# Reshaping a minibinder against an addiction module antidote protein

The starting design was a helical minibinder of 70 residues, modelled with its third helix lying against the target, an addiction module antidote protein.

Target sequence: MGTGFQRVDLLAFDAADYLGSPEARADYMAAALEEGDASEIRRALNTVARSLGMTAVAEEAGLGRESLYKALGDNGNPEFVTVLKLMRAMGLKLSALPIDEG

Starting binder sequence: SNMTYEEMLEKLKEVLEDPNIPLEEKISTLKEVIKARREQKDEQPEEIQKQMGDMIAYAKAIIAQAKREQ

The two are predicted to dock like this:
């Protein structure tokens, strides 16, 4: 039992591998914004940034590469202005939708 | 209990990747996974919770794209 099956294979999924178009990146980010807490939203920004290339995103956002890694890392707490710069650098606009009531 | 998190990830991946499964069923499966996640969130290691969240976000993106192509 358990031979030939490893948890690593199930956990090999990386969403960044599937975000090759502007529409895919926007849909992915919107999904995270819909229900995600701050950590999930930050992780989604990291995933989109990785799909585009961290160096390229940092340059476009006017950030040092190390600063970008820190901002989007597990312990990051980027300022709201930083989040806006990153979204624009990744080709995304911030917008608002009403919350569905359950 | 119902599905484990690993079973949820596997089922969602299979459903999303199968072109013979209609969009309505993909949406239904996603809703089932989201509900199961809410019921089990505090029982899972943080790394597993992160992966489930990533997969759910990806599933929503795929469904949004499919709706535009419909």
């Amino acid at each position: 039992m358990g031979t030939g099956f490893q948890r690593v294979d199930l956990l090999a999924f990386d969403a960044a591998d599937y975000l090759g178009s502007p529409e895919a990146r926007a849909d992915y980010m919107a999904a995270a914004l819909e229900e995600g807490d701050a950590s999930e939203i930050r992780r989604a920004l990291n995933t989109v940034a990785r799909s585009l290339g961290m160096t390229a995103v940092a340059e476009e956002a006017g950030l040092g590469r190390e600063s970008l890694y820190k901002a989007l890392g597990d312990n990051g707490n980027p300022e709201f202005v930083t989040v806006l710069k990153l979204m624009r650098a990744m080709g995304l606009k911030l917008s608002a939708l009403p919350i569905d009531e359950g | 209990s119902n599905m484990t998190y690993e079973e949820m990830l596997e089922k969602l991946k299979e459903v999303l990747e199968d072109p013979n499964i209609p969009l309505e069923e993909k949406i239904s499966t996603l809703k089932e996974v989201i509900k199961a996640r809410r019921e089990q969130k505090d029982e899972q290691p943080e790394e597993i919770q992160k992966q489930m969240g990533d997969m759910i976000a990806y599933a929503k993106a795929i469904i949004a794209q499919a709706k535009r192509e419909q």

Along binder helix 3, Gln51 hydrogen-bonded to the target's backbone, while Met55, Ala57 and Tyr58 covered an aromatic patch formed by target Phe13, Tyr18 and Tyr28. Salt bridges flanked this patch, linking binder Asp54 to target Arg43, binder Lys60 to target Glu34 and Glu35, and binder Arg68 to target Asp27. Helices 1 and 2 added mostly charged contacts.

Every structure and outcome here reflects a computed view of the interface rather than a laboratory measurement. Each candidate made replacements in the parent sequence, meaning the best binder so far, and was compared with it.

## 1. Gln51Tyr and Tyr58His

In helix 3, Gln51 hydrogen-bonded to the backbone of target Leu10 and Leu11, and Tyr58 lay against target Phe13 and Tyr18. Replacing both left predicted affinity about level, so the parent stayed. Tyr51 kept the bond to Leu11 and His58 met the same aromatic rings, suggesting that each preserved much of its predecessor's role.

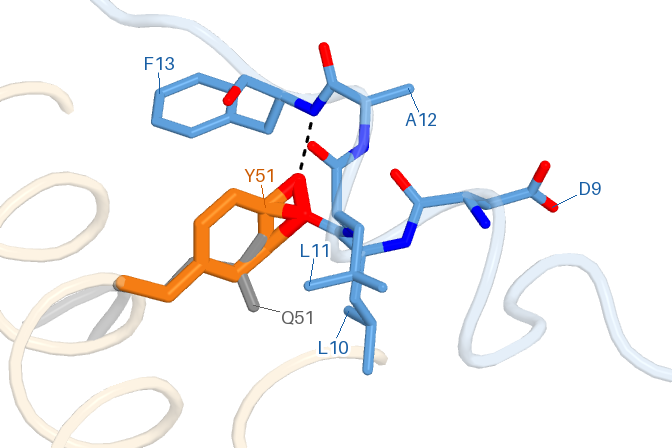
Gln51Tyr is shown with the old side chain gray, the new one orange and target residues Asp9 to Phe13 blue. In every panel, a dashed line is a polar contact in that particular model; the text follows the consensus of the predictions, so the two can differ.

## 2. Lys60Met

Lys60, in helix 3, rested on target Ala31 and paired with target Glu34 and Glu35. With methionine there, the modelled interface deteriorated. The replacement removed a positive charge beside an acidic patch, but the binder could not be placed reliably, leaving the cause uncertain.

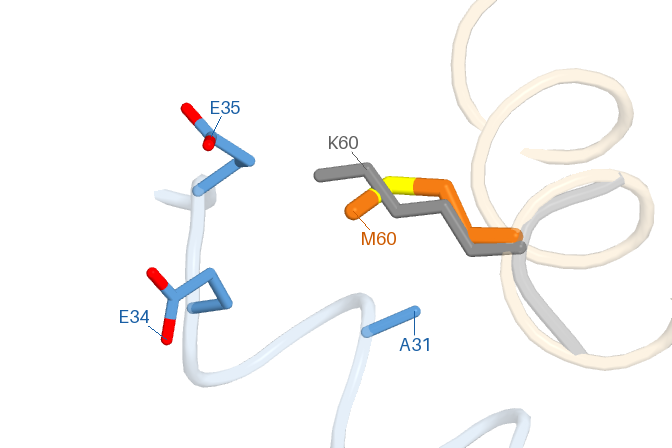
Lys60Met is shown beside target Ala31, Glu34 and Glu35.

## 3. Glu6Lys and Arg68Val

Glu6 in helix 1 formed a salt bridge with target Arg7, as Arg68 in helix 3 did with target Asp27. Replacing them was computed to be unfavorable, and no dependable structure emerged. Reversing one charge and deleting the other could have spoiled both pairings, though their effects could not be separated.

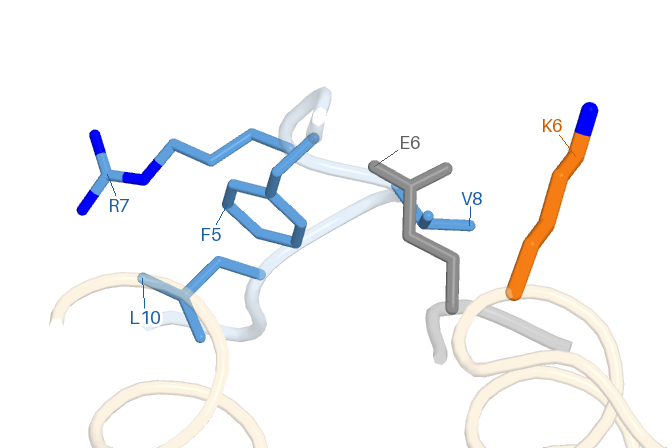
Glu6Lys appears with target Phe5, Arg7, Val8 and Leu10.

## 4. Arg37Leu and Lys60Gln

Arg37 in helix 2 paired with target Glu40, and Lys60 with target Glu34 and Glu35. This candidate scored about the same as the parent and was not kept. Leu37 had no lasting partner and Gln60 only grazed the target, but binder Leu12 and Leu16 reached target Phe13 and Tyr18, respectively. That nonpolar contact may have offset the missing salt bridges.

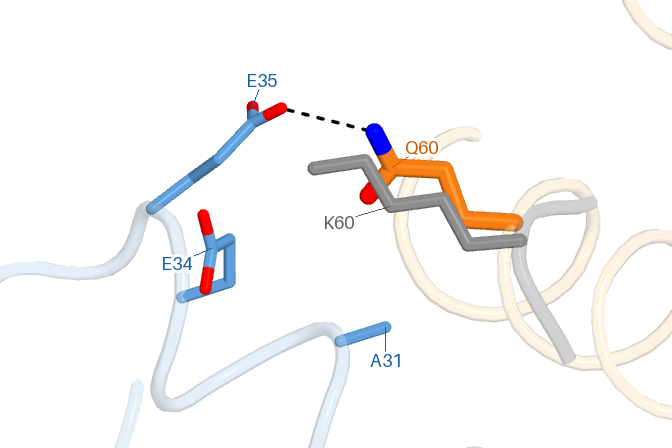
Lys60Gln is drawn near target Ala31, Glu34 and Glu35.

## 5. Lys41His and Lys60Tyr

Lys41 in helix 2 had no regular target partner, whereas Lys60 faced the target's glutamate pair. Predicted affinity fell. A bulky, neutral ring may suit that acidic patch poorly, but the placement was too uncertain to show this, and His41 could have contributed.

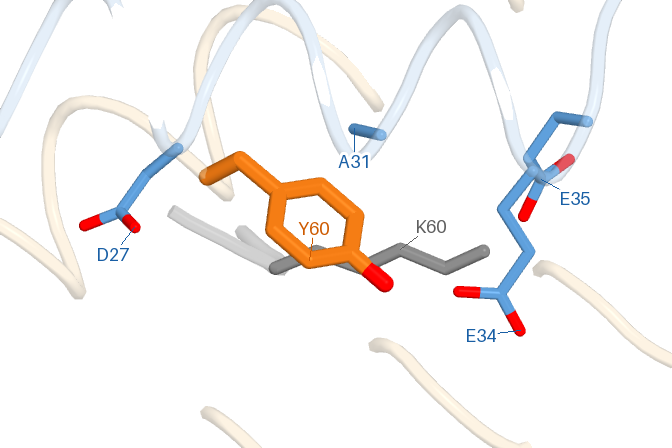
Lys60Tyr is shown with target Asp27, Ala31, Glu34 and Glu35.

## 6. Leu9Phe and Glu10Lys

In helix 1, Leu9 made no persistent contact and Glu10 only brushed target Leu10. Predicted affinity rose sharply, and both replacements entered the parent sequence.

Phe9 settled against target Leu10 and Phe13, while Lys10 found no stable partner. Binder Ile48 also reached target Leu10, and binder Gln51 gained hydrogen bonds to target Arg43 and the backbone of target Phe13. The larger ring probably filled a hydrophobic gap and helped seat helix 3, although this pair alone could not establish which replacement mattered.

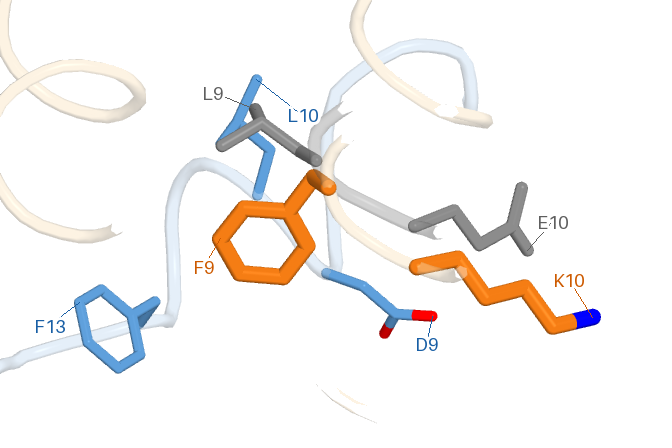
Leu9Phe and Glu10Lys appear beside target Asp9, Leu10 and Phe13.

## 7. Phe9Leu and Tyr58Lys

Phe9 touched target Leu10 and Phe13, while Tyr58 now spanned target Phe13, Tyr18 and Tyr28. The candidate was far inferior by the score. Leu9 lost its hold, and although Lys58 still met Phe13 and Tyr18, the binder shifted and its Gln51 lost a backbone hydrogen bond. Both the smaller side chain at 9 and a charge in the aromatic patch were plausible costs.

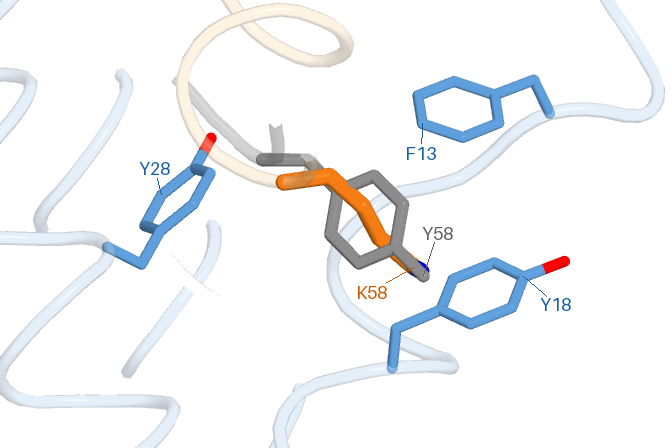
Tyr58Lys is drawn among target Phe13, Tyr18 and Tyr28.

## 8. Ile48Val

Ile48, early in helix 3, nestled against target Arg7, Leu10 and Leu11. Trimming it to valine was predicted to diminish binding. Val48 no longer engaged the target consistently, and binder Gln51 lost its bond to the backbone of target Phe13. One carbon of extra reach apparently supported the neighboring polar contact too.

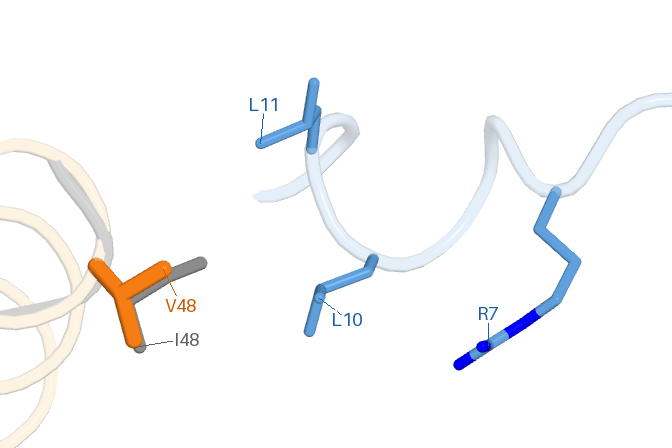
Ile48Val is shown with target Arg7, Leu10 and Leu11.

## 9. Phe9Leu

This replacement removed the ring lying on target Leu10 and Phe13 while retaining binder Lys10. The modelled interface deteriorated greatly. Leu9 merely skimmed target Leu10, and binder Ile48 parted from target Leu10 and Leu11. By isolating position 9, this candidate pointed to phenylalanine as the main source of the gain in candidate 6.

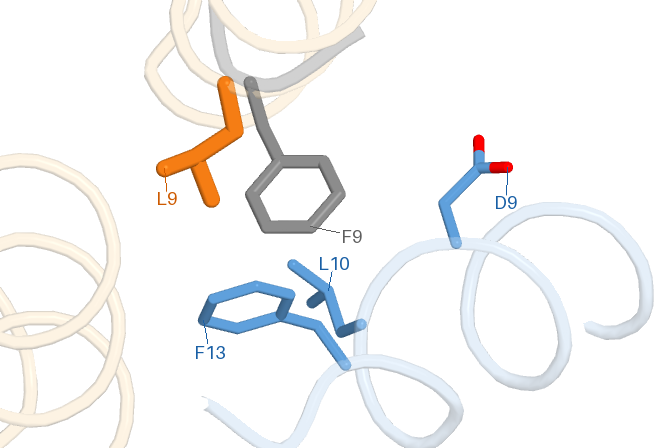
Phe9Leu appears near target Asp9, Leu10 and Phe13.

## 10. Phe9Ile and Glu47Arg

Phe9 bridged target Leu10 and Phe13, and Glu47 in helix 3 leaned on target Leu11. Predicted affinity fell steeply. Ile9 met Leu11 instead of the ring's partners, and Arg47 made no lasting contact. As with leucine, hydrophobicity alone seemed insufficient at position 9, though the charge reversal at 47 may have added to the loss.

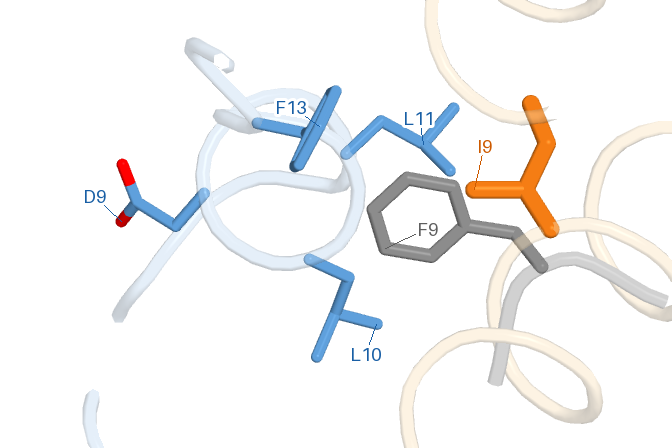
Phe9Ile is drawn with target Asp9, Leu10, Leu11 and Phe13.

## 11. Ala57Leu

Ala57, midway along helix 3, touched only target Tyr28. With leucine, the modelled interface improved, and this candidate became the parent sequence. Leu57 retained Tyr28 and extended to target Ala31 and Ala32. Those small alanines probably left room for a larger nonpolar side chain, whose burial outweighed some contacts lost elsewhere.

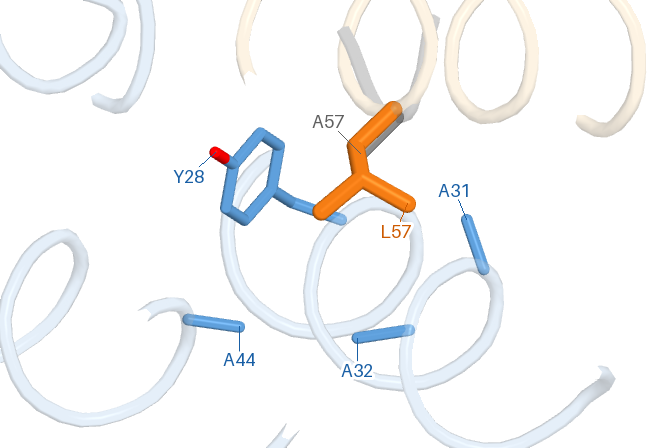
Ala57Leu is shown among target Tyr28, Ala31, Ala32 and Ala44.

## 12. Lys13Leu and Lys50Leu

Lys13 in helix 1 grazed target Tyr18, while Lys50 in helix 3 paired with target Asp74 but lay against the positive target Arg43. Predicted binding hardly moved, and the parent was retained. Leu13 had no regular partner, and Leu50 stayed against Arg43. Losing an attraction and a repulsion together may have balanced out.

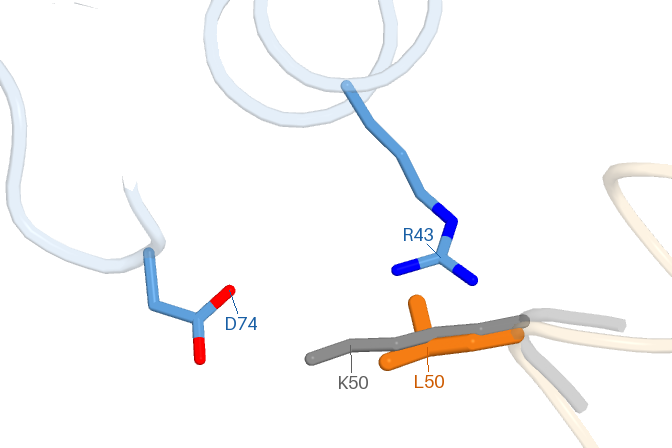
Lys50Leu appears with target Arg43 and Asp74.

## 13. Lys60Arg and Arg68Met

Lys60 contacted target Ala31 and Glu35, and Arg68 paired with target Asp27. The combination was computed to be strongly unfavorable. Arg60 kept the Glu35 salt bridge but left Ala31, Met68 disengaged, and binder Ala61 lost target Tyr28. The missing Asp27 pairing was a likely cause, consistent with candidate 3, but neither candidate changed Arg68 alone.

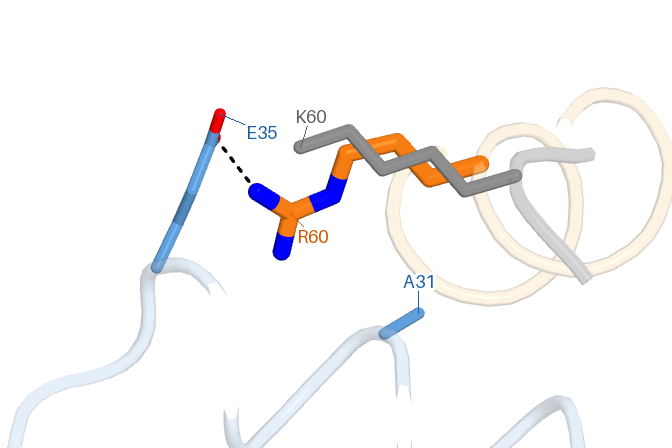
Lys60Arg is drawn beside target Ala31 and Glu35.

## 14. Pro45Gly

Pro45 sat in the loop before helix 3 without a consistent target contact. Glycine made little difference to the score and was not adopted. It too stayed free of the target, and although binder Glu47 and Gln51 regained contacts, the loop's stiffness seemed to matter little.

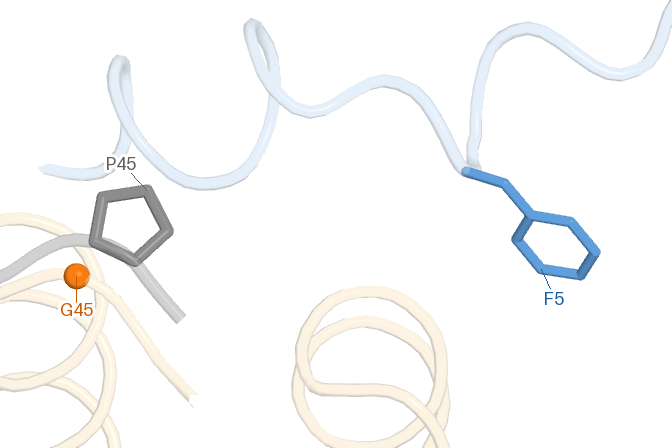
Pro45Gly is shown with target Phe5.

## 15. Tyr5Asp and Glu17Val

Neither Tyr5 nor Glu17, both in helix 1, engaged the target steadily. Predicted affinity was essentially unchanged, so the parent stood. Asp5 only brushed target Leu10 and Val17 found no partner, suggesting that both positions were peripheral in this parent.

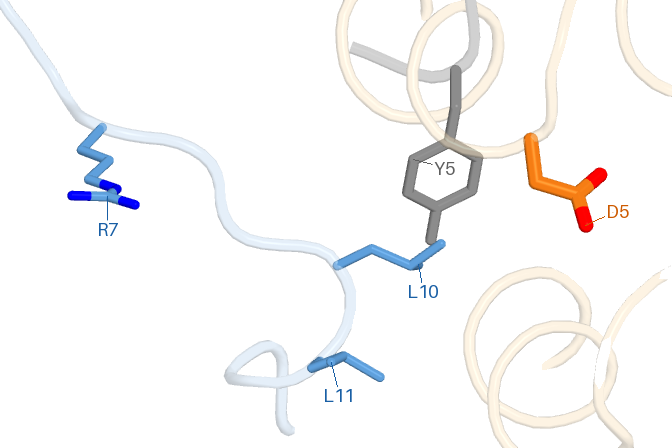
Tyr5Asp appears with target Arg7, Leu10 and Leu11.

## 16. Glu47Asp and Tyr58Leu

In this parent Glu47 lacked a stable contact, while Tyr58 rested on target Phe13 and Tyr18. Together the replacements were predicted to boost binding, and both were carried forward.

Asp47 formed a salt bridge with target Arg7 and touched target Leu11. Leu58 fitted among target Phe13, Ala15, Tyr18 and Tyr28. Binder Phe9 exchanged target Phe13 for Phe5, and binder Glu17 hydrogen-bonded to target Tyr18. The shorter acid may have positioned its charge better, and branched leucine may have matched the aromatic patch more closely, but neither was tested alone.

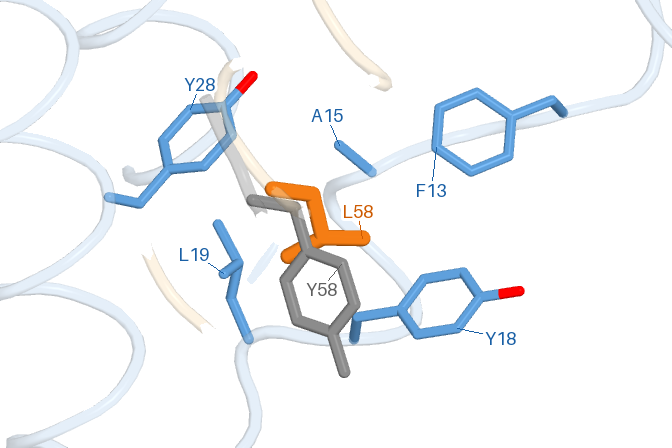
Tyr58Leu is drawn among target Phe13, Ala15, Tyr18, Leu19 and Tyr28.

## 17. Met55Leu

Met55 in helix 3 lay against target Phe13. Leucine was computed to be about neutral and was not kept. It preserved that contact, so either nonpolar side chain appeared adequate. Binder Asp47 lost its salt bridge, perhaps offset by binder Phe9 regaining target Phe13.

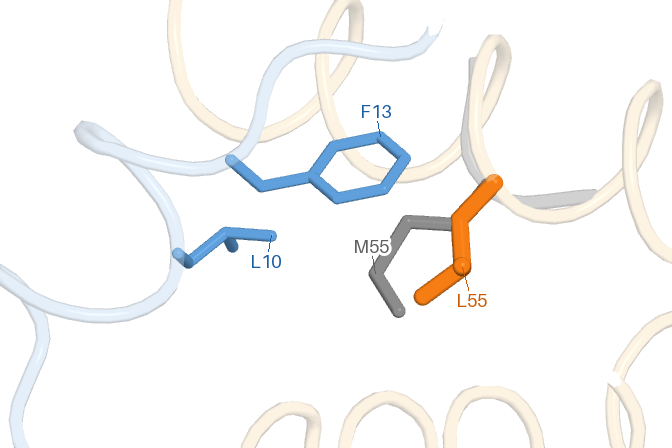
Met55Leu is shown beside target Leu10 and Phe13.

## 18. Lys31Arg and Met55Leu

Lys31 in helix 2 had no lasting target partner, and Met55 touched target Phe13. By the score this candidate roughly tied with the parent, which remained in place. Arg31 stayed out of the interface and Leu55 behaved as before, so exchanging one positive residue for another apparently added nothing.

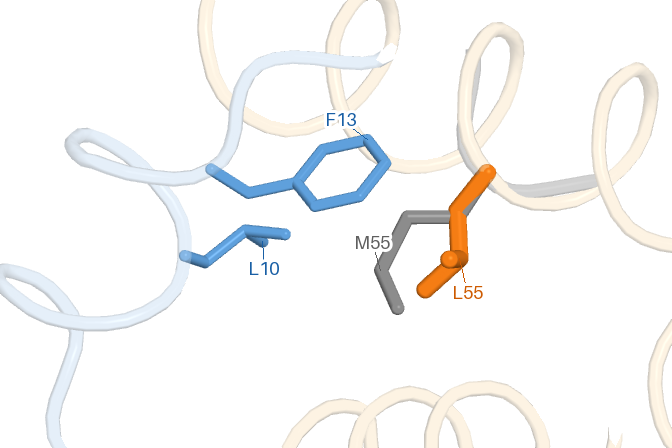
Met55Leu appears with target Leu10 and Phe13.

## 19. Glu6Ile and Asp54Phe

Glu6 rested on target Phe5, and Asp54 in helix 3 paired with target Arg43. The modelled interface was about as good as before, and neither replacement was adopted. Ile6 spread across target Phe5, Gln6 and Arg7, while Phe54 lay against Arg43. The added surface contact may have just compensated for losing the salt bridge and binder Gln51's hydrogen bond to that arginine.

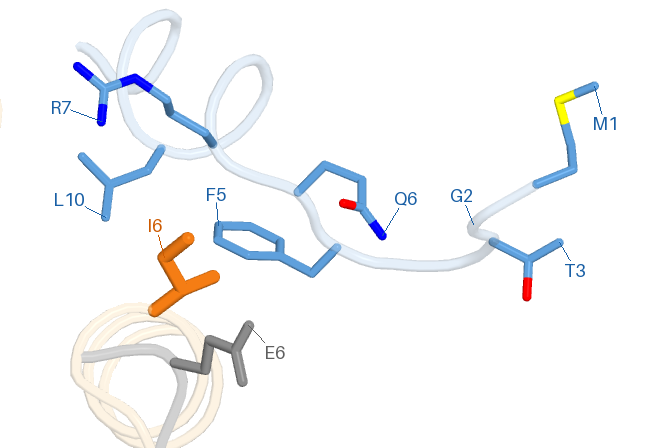
Glu6Ile is drawn with target residues including Phe5, Gln6, Arg7 and Leu10.

## The final design and what the target favors

Candidate 16 was the best overall, carrying Leu9Phe, Glu10Lys, Glu47Asp, Ala57Leu and Tyr58Leu. It was far superior to the starting design by the score, and its interface was predicted with confidence.

Final binder sequence: SNMTYEEMFKKLKEVLEDPNIPLEEKISTLKEVIKARREQKDEQPEDIQKQMGDMILLAKAIIAQAKREQ

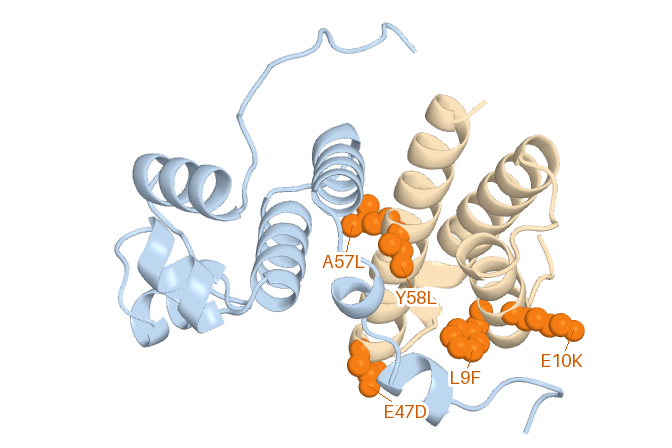
The whole final complex is shown with the target pale blue, the binder pale orange and the side chains that differ from the start as orange spheres.

The predictions favored well-fitted nonpolar side chains in two regions. Around target Leu10, Leu11 and Phe13, the clearest needs were an aromatic ring at binder position 9 and the reach of isoleucine at 48. Around target Tyr28, leucine surpassed alanine at binder position 57, and leucine at 58 was favored together with aspartate at 47. Binder position 55 accepted methionine or leucine.

Polar contacts framed this core, with binder Gln51 bonding to the target's backbone and binder Asp54, Lys60 and Arg68 pairing with target Arg43, Glu35 and Asp27, respectively. Some salt bridges could be traded for other contacts, but without a net gain.

The predictions argued against leucine or isoleucine at binder position 9, valine at 48 and methionine at 60. Less certainly, because these came paired with other replacements, they also discouraged removing Arg68, placing tyrosine at 60, or putting a positive charge at 6, 47 or 58.